Engineer: The target is a YetF C-terminal domain-containing protein from Bacillaceae: MKKNKIDMNQMLQSLRKEKVFSVREVAYAILEADGTMSVLKKAKYESPTTSDMNLPLKPAYLPVTLINDGKVDWENLSKSGLNKEWLLNHLHKHNINHYKDVFYLEWKEDEGVLQRN

The starting antibody Fv, with heavy (HC) and light (LC) chains each numbered sequentially, is: VH: QVQLVQSGGEVKKPGASVKVSCKASGYTFTKYTISWVRQAPGQGLEWMGWIFPRGGYTKYAQKVQGRVSMTIDTHTSTANMELRSLRSDDTAVYYCAKLNGSGPDDDPEAYIAVWGQGTTVTVSS VL: DVVMTQSPLSLPVTLGQPASISCRSSQSLDEDEDYTALSWFQQRPGQSPRRLIYKASNRASGVPDRFSGSGSGTDFTLKISRVEAEDVGVYYCMQTYLDPYTFGGGTKVEIK

In silico complex, binder last:
Amino acid sequence: MKKNKIDMNQMLQSLRKEKVFSVREVAYAILEADGTMSVLKKAKYESPTTSDMNLPLKPAYLPVTLINDGKVDWENLSKSGLNKEWLLNHLHKHNINHYKDVFYLEWKEDEGVLQRN
Amino acid sequence: QVQLVQSGGEVKKPGASVKVSCKASGYTFTKYTISWVRQAPGQGLEWMGWIFPRGGYTKYAQKVQGRVSMTIDTHTSTANMELRSLRSDDTAVYYCAKLNGSGPDDDPEAYIAVWGQGTTVTVSS
Amino acid sequence: DVVMTQSPLSLPVTLGQPASISCRSSQSLDEDEDYTALSWFQQRPGQSPRRLIYKASNRASGVPDRFSGSGSGTDFTLKISRVEAEDVGVYYCMQTYLDPYTFGGGTKVEIK
Repeated sequence: MKKNKIDMNQMLQSLRKEKVFSVREVAYAILEADGTMSVLKKAKYESPTTSDMNLPLKPAYLPVTLINDGKVDWENLSKSGLNKEWLLNHLHKHNINHYKDVFYLEWKEDEGVLQRN
Repeated sequence: QVQLVQSGGEVKKPGASVKVSCKASGYTFTKYTISWVRQAPGQGLEWMGWIFPRGGYTKYAQKVQGRVSMTIDTHTSTANMELRSLRSDDTAVYYCAKLNGSGPDDDPEAYIAVWGQGTTVTVSS
Repeated sequence: DVVMTQSPLSLPVTLGQPASISCRSSQSLDEDEDYTALSWFQQRPGQSPRRLIYKASNRASGVPDRFSGSGSGTDFTLKISRVEAEDVGVYYCMQTYLDPYTFGGGTKVEIK
């Protein structure tokens, strides 16, 4: 942050956009040509990795949209190893008669269903 | 070739139980439900329930709820249906069936329907 | 539950003549413009059922061209353009729109 034309408020705002809330966390900051700021945090303020905490590695799964605005994505349902009978039964258990009444539903292998009506 | 092969017919007394097996071949067994449908002599088709091999989810018809159990053995690609506390009006041909007709347009397996050959269960004193 | 009503219950037909079977649902089976959750099954005497039609109008693999399905919403029809002796049996419609799936009561096709 040496020799820059940004006042302290502009600098703090730029840092907050990078989820940095104090200058004490910053090891280096670079003002990019497009006006954005690149920040390297001091090591003690970095988020730990799974390996840093000696946690078991887990497969990463992407969420898959099954229903969008009342319409089933049949390809995503099939690729997830699921079917219409499972989907209708799930909705019934949540007092929803048909997938036409669902705004958004996604599936994630390790977390299950996220639903928005 | 998609096939469902059922166990042989049985004669039972009222109050007994019956277990009908259904061995699947020729498709991705864990991806589709197996439905159980029965047909009393001279009558139409009556849905009893389904089981989804993935996760063992089941849905039972209200008329048989509490008397029926459906299970899956994924190692042998076999679905089983057990009906307990048999009554004379349980006399029927019992079918297992893959009844899917929903899925991506370019997935022909999703649109194949097949029925087992049927298992006659007779309940008499 | 969705109620499926078939007519007629019995349909005597002459060989080589057309046949028409009606199925009506208690509510619309349309899921979108190109998808209607209705199937037709044929059960020949002494045999297990087999699918003839899915999505109201799509013939299943190996089903002869003389079978056709039509309809949408709540009214559906199975037609046999020229009845053959092997077409004797009971025909069922089935909806796959709502859980639980339900069958019509059946239509028995017989040769006069």

Analyst: Every structure and outcome here comes from prediction rather than measurement.

Engineer: Is HC R54K with HC K59A likely to hurt the interaction?

Analyst: No, it is predicted to stay about the same. In CDR-H2, Lys54 keeps the salt bridge to target Glu109, trading arginine's hydrogen bonds to the target backbone for packing against Leu82. HC Lys59 only grazes the target, so alanine has little to lose. Neither edit is kept.

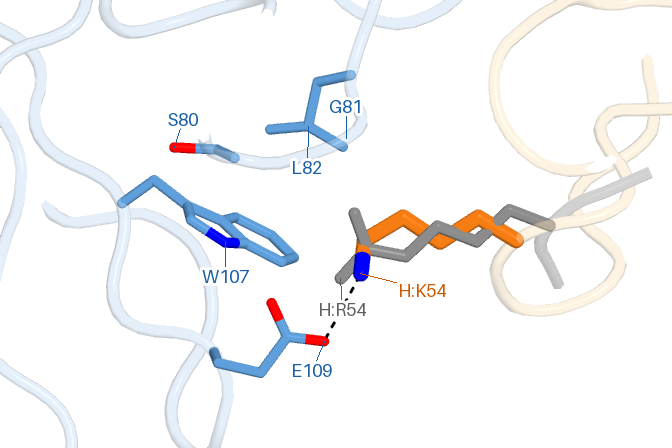
HC R54K near target Ser80, Gly81 and Glu109, with the old side chain gray, the new one orange and target residues blue. Here and below, any dashes link polar atoms that lie close in one sampled model; the discussion ignores those that don't recur across predictions.

Engineer: Does HC R54K with LC Y97L give better affinity than the parent sequence has?

Analyst: No, poorer predicted affinity. In CDR-L3, Leu97 still lies against target His98, but the backbone hydrogen bond is gone. HC Lys54 behaves as in the previous candidate, so suspicion falls on losing the tyrosine.

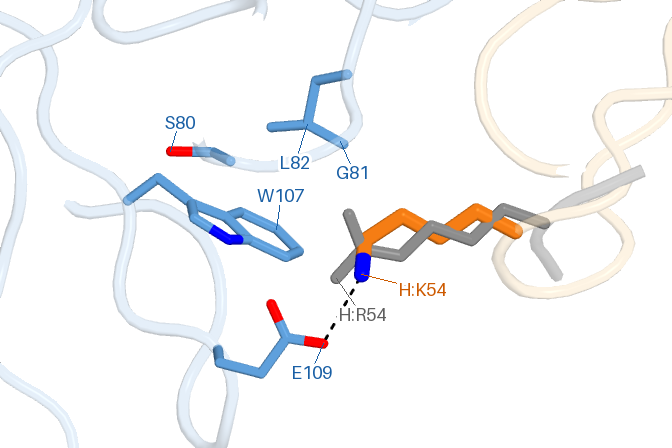
HC R54K beside target Gly81, Leu82 and Glu109.

Engineer: Say what HC S102V with LC E31Y does to the interaction.

Analyst: It is predicted to loosen it greatly. In the parent sequence, HC Ser102 in CDR-H3 fits against target Trp74 and Lys84, while LC Glu31 in CDR-L1 forms a salt bridge with that lysine. Tyrosine cannot supply the charge, which may matter, but this candidate has no reliable placement to inspect.

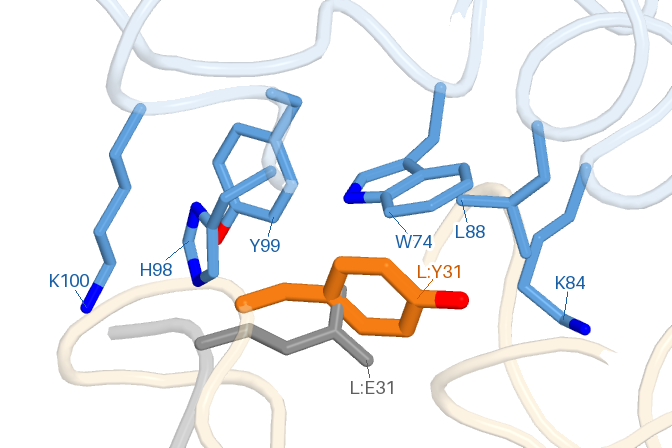
LC E31Y with target Lys84, His98 and Tyr99.

Engineer: Do LC E31W and LC Y97L make the antibody less effective at binding?

Analyst: Yes, less effective by prediction. The pose is again uncertain, so the new contacts are unknown. Losing glutamate's charge beside target Lys84 is a plausible cost, and the leucine is already suspect.

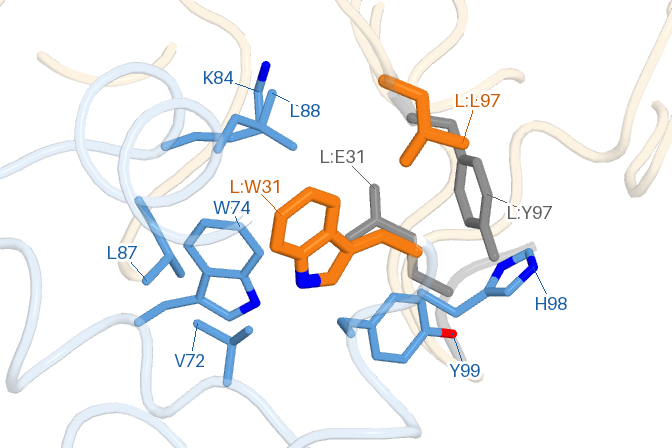
LC E31W and LC Y97L with target Lys84, His98 and Tyr99.

Engineer: Are HC I112T and LC Y35R likely to hurt the interaction?

Analyst: No, they are predicted to help, and both join the parent sequence. In CDR-L1, Tyr35 only brushes target Lys84, whereas Arg35 rests against target Trp74, an aromatic surface suited to arginine's flat, charged end. HC position 112 makes no lasting contact either way, though an indirect contribution is possible.

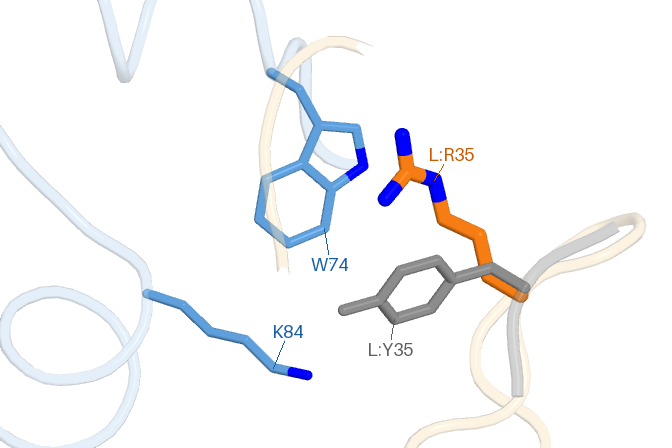
LC Y35R beside target Trp74 and Lys84.

Engineer: Do HC K59R and LC Y101K improve on the parent sequence's affinity?

Analyst: Yes, predicted affinity is better, and both are kept. In CDR-L3, Lys101 preserves tyrosine's packing against Glu85, on a target helix, and adds a salt bridge to it. HC Arg59 packs against target His92 where lysine makes a hydrogen bond. The new charge pair is an attractive explanation, but either edit could contribute.

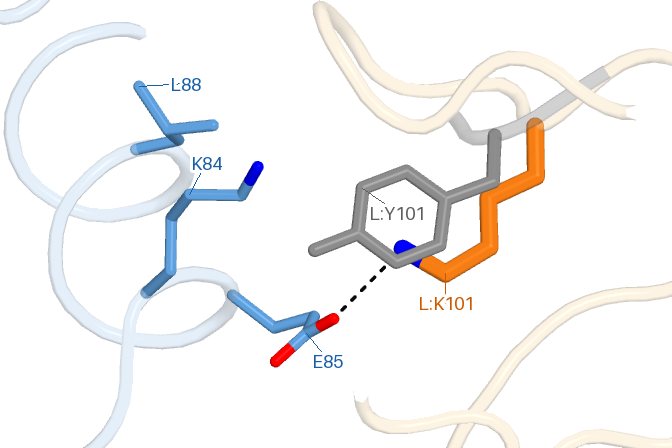
LC Y101K beside target Lys84, Glu85 and Leu88.

Engineer: What do HC F52K and LC D32E do to the interaction?

Analyst: They loosen it sharply in the prediction. HC Phe52 in CDR-H2 nestles against target Leu82, Asn83 and Trp86, a largely hydrophobic patch that probably suits lysine poorly. LC Asp32 hydrogen-bonds to target Tyr99, and glutamate may be too long for that. Without a dependable pose, both ideas remain guesses.

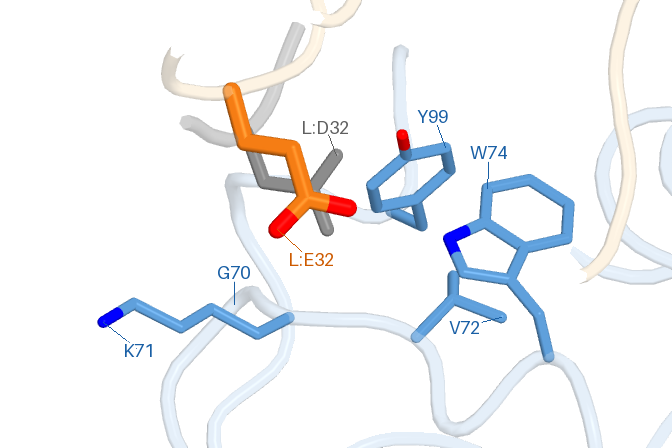
LC D32E, overlaid on the parent sequence's pose, near target Lys71 and Tyr99.

Engineer: Do LC Y97L and LC K101Y render the binder less effective?

Analyst: Yes, predicted binding is far weaker. Restoring LC Tyr101 removes the salt bridge to target Glu85. LC Leu97 loses both the backbone hydrogen bond with target His98 and the packing against target Lys100. Both residues still touch the target, suggesting that contact alone is not enough here.

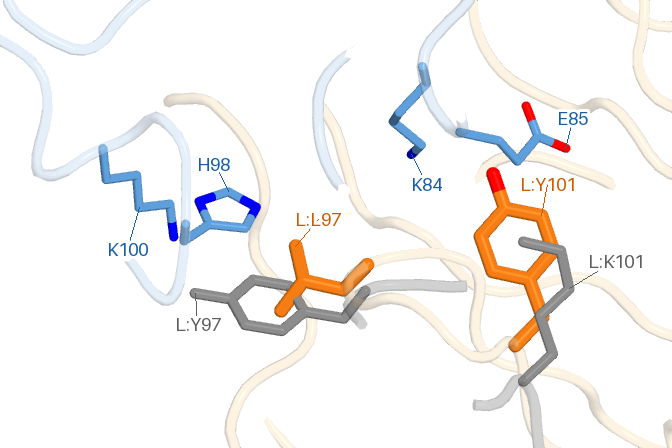
LC Y97L and LC K101Y with target Glu85, His98 and Lys100.

Engineer: Is HC R59K with LC R35Y likely to harm binding?

Analyst: Yes, these reversions are predicted to hurt it. HC Lys59 regains its hydrogen bond to target His92, and LC Tyr35 takes over the packing against target Trp74, so local contacts explain little. Elsewhere, HC Ser102 and LC Asp32 each lose some packing.

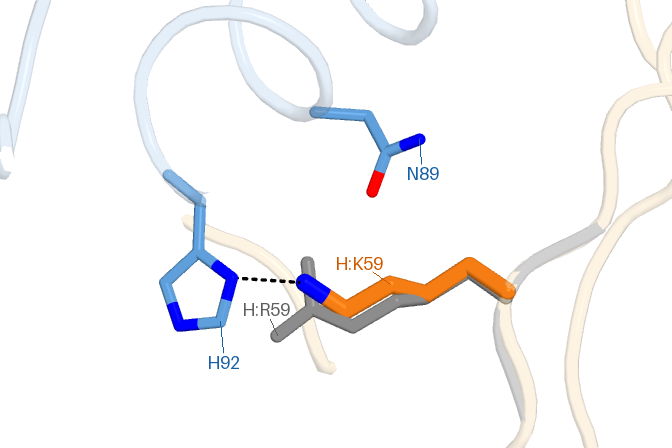
HC R59K beside target Asn89 and His92.

Engineer: Do LC D30S and LC D32F give better affinity than the parent sequence?

Analyst: No, much poorer computed affinity. In CDR-L1, Ser30 retains the backbone hydrogen bond to target Lys100. LC Phe32 still meets target Lys71 but gives up aspartate's packing and hydrogen bond with target Tyr99. Removing two negative charges near these lysines may add to the cost.

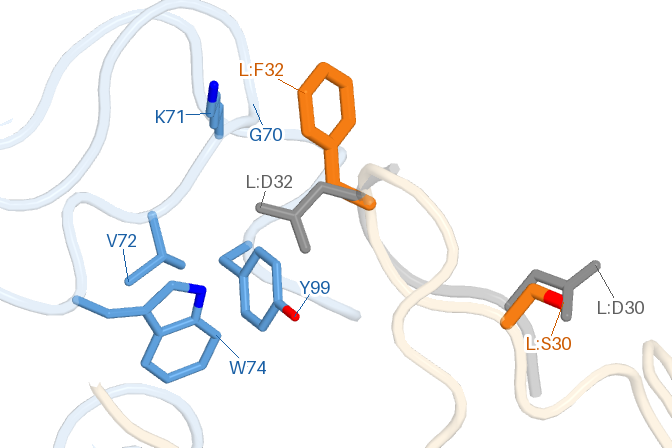
LC D30S and LC D32F with target Lys71, Trp74 and Tyr99.

Engineer: Say what HC F52L with LC R35D does to the interaction.

Analyst: The modelled interaction becomes much looser. HC Leu52 reaches target Trp86 but no longer covers Leu82 and Asn83, and LC Asp35 loses arginine's contact with target Trp74. Both replacements may be too small for these surfaces, and aspartate also reverses the charge.

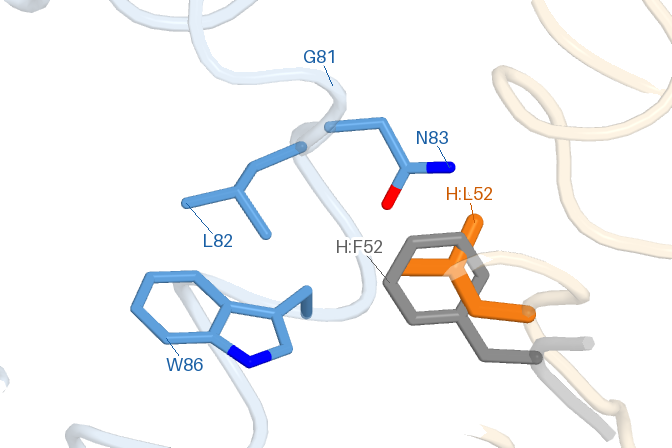
HC F52L beside target Leu82, Asn83 and Trp86.

Engineer: Does HC F52L with HC R59K make binding less effective?

Analyst: Yes, it is expected to be less effective. HC Leu52 again keeps only target Trp86, and HC Lys59 merely skims target His92. The salt bridge from LC Lys101 to target Glu85 also disappears, so the effect may spread beyond CDR-H2.

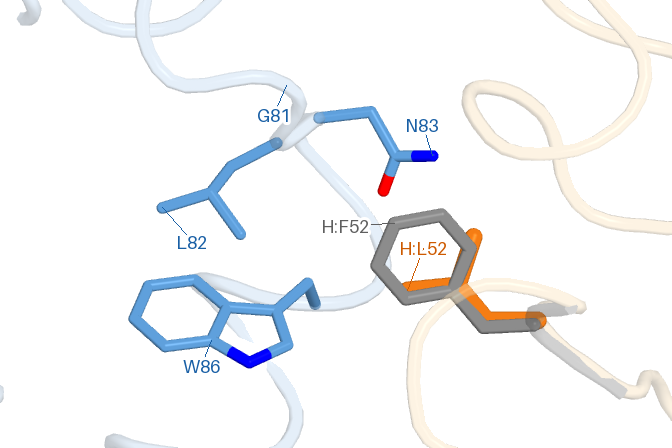
HC F52L with target Gly81, Leu82, Asn83 and Trp86.

Engineer: Are HC R59K and HC G103P likely to hurt the interaction?

Analyst: Yes, the predicted harm is large. HC Lys59 loses arginine's packing against target His92. In CDR-H3, Gly103 hardly touches target Trp74, and proline makes no stable contact. Other candidates with HC R59K suffer less, so rigid proline may be disturbing a loop shape that glycine allows.

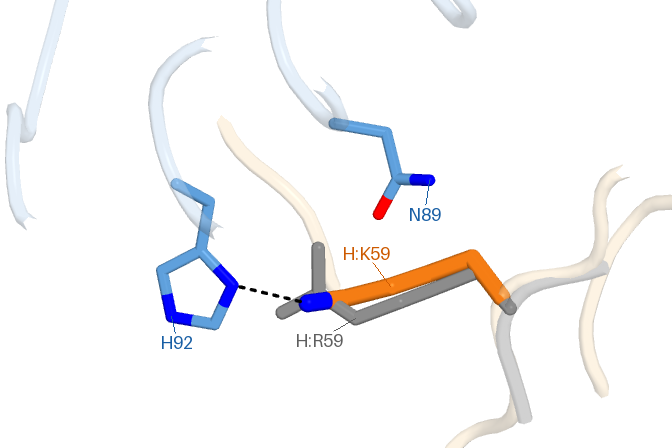
HC R59K near target Asn89 and His92.

Engineer: Does HC G103S with LC D32L raise affinity above the parent sequence's?

Analyst: No, predicted affinity is far poorer. HC Ser103 makes only glancing contact with target Trp74 and Ser78. LC Leu32, like phenylalanine before it, keeps target Lys71 but loses target Tyr99. That suggests a need for aspartate's polar group, although replacing the glycine could also matter.

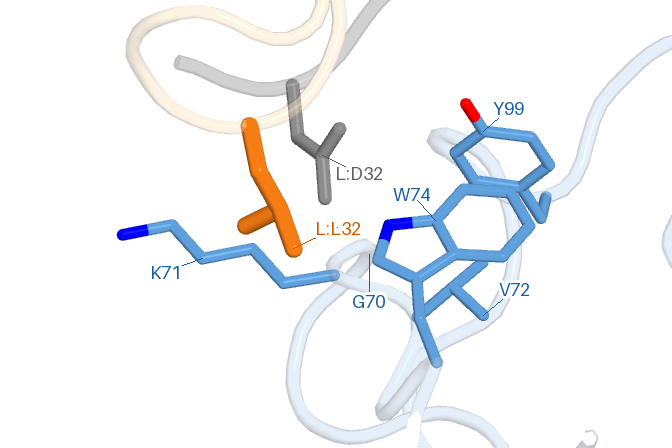
LC D32L beside target Lys71 and Tyr99.

Engineer: What do HC F52Y and HC S102G do to the interaction?

Analyst: They are predicted to loosen it. HC Tyr52 gains a hydrogen bond to the backbone of target Gly81 but loses packing against Leu82. HC Gly102, lacking a side chain, scarcely reaches target Trp74 and Lys84. The added bond apparently does not repay the lost packing.

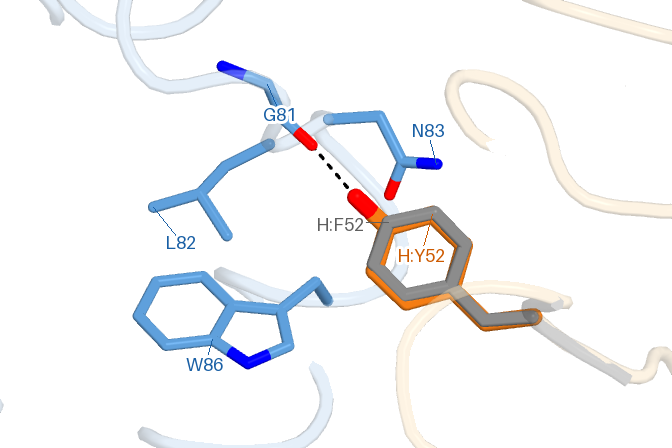
HC F52Y beside target Gly81, Leu82 and Trp86.

Engineer: Do HC Y57Q and LC P100T render the binder less effective?

Analyst: No, it is predicted to bind more effectively, and both edits are kept. In CDR-H2, Gln57 trades tyrosine's packing against target Trp86 for a hydrogen bond to target Asn89, a natural pairing of amides. LC position 100 makes no steady contact before or after, but nearby LC Tyr97 gains a hydrogen bond to target Lys100, and LC Asp99 meets target Leu88. Removing proline may let CDR-L3 settle, though the two edits' effects cannot be separated.

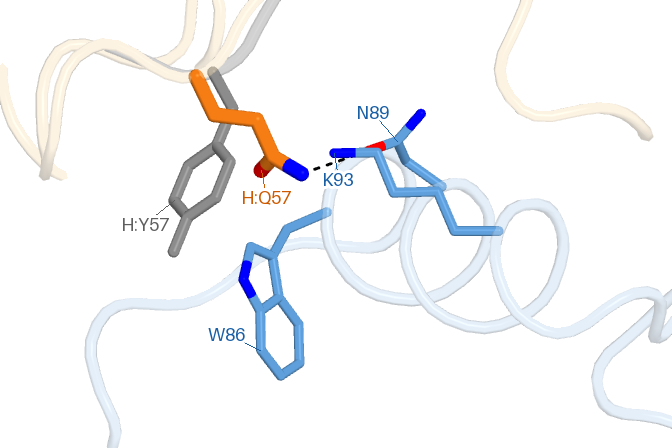
HC Y57Q beside target Trp86, Asn89 and Lys93.

Engineer: Is HC G103A with HC D107S likely to hurt the interaction?

Analyst: Yes, predicted binding weakens. HC Ala103 grazes target Trp74 much as glycine does, and HC Ser107 loses aspartate's faint contact with target Ser78. HC Ser102 also stops packing against target Trp74, which hints at a shift in CDR-H3.

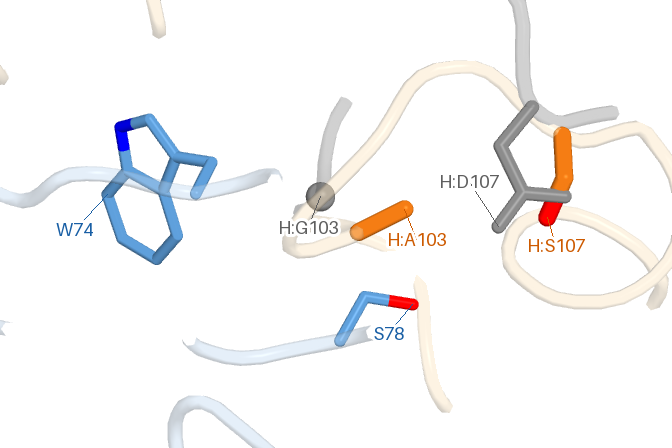
HC G103A and HC D107S near target Trp74 and Ser78.

Engineer: Which candidate is best overall?

Analyst: The one carrying HC Y57Q, K59R and I112T with LC Y35R, P100T and Y101K. It has a confidently modelled interface and is predicted to bind far better than the start: VH: QVQLVQSGGEVKKPGASVKVSCKASGYTFTKYTISWVRQAPGQGLEWMGWIFPRGGQTRYAQKVQGRVSMTIDTHTSTANMELRSLRSDDTAVYYCAKLNGSGPDDDPEAYTAVWGQGTTVTVSS VL: DVVMTQSPLSLPVTLGQPASISCRSSQSLDEDEDRTALSWFQQRPGQSPRRLIYKASNRASGVPDRFSGSGSGTDFTLKISRVEAEDVGVYYCMQTYLDTKTFGGGTKVEIK

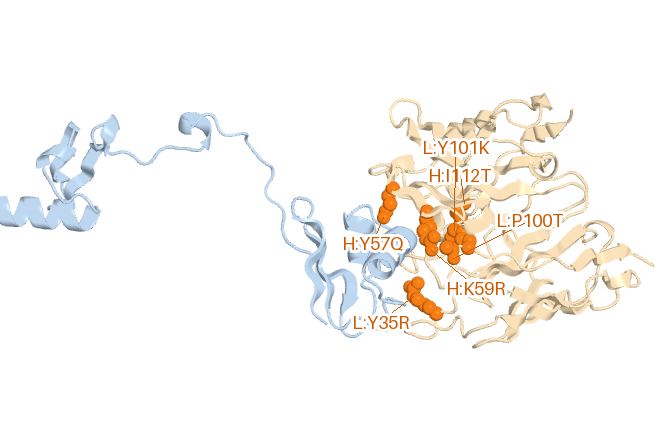
The whole final complex, with the target pale blue, the binder pale orange and side chains that differ from the start as orange spheres.

Engineer: What does this target want from a binder?

Analyst: The predictions favor complementary charges at its helical residues Lys84 and Glu85, supplied by LC Glu31 and LC Lys101. Along the target loop from His98 to Lys100, they favor hydrogen bonding and packing from a short, acidic LC Asp32 and an aromatic LC Tyr97. Target Trp74 is met by LC Arg35, HC Ser102 and HC Pro104.

In CDR-H2, they favor the ring of Phe52 over target Leu82 and Trp86, a positive side chain at 54 facing target Glu109, a polar Gln57 toward target Asn89, and arginine at 59.

They disfavor hydrophobic replacements for LC Glu31 or Asp32, leucine at LC 97, and each replacement tried for HC Phe52, Ser102 or Gly103, even though that glycine hardly meets the target. Because the edits all come in pairs, each single-position preference remains an inference.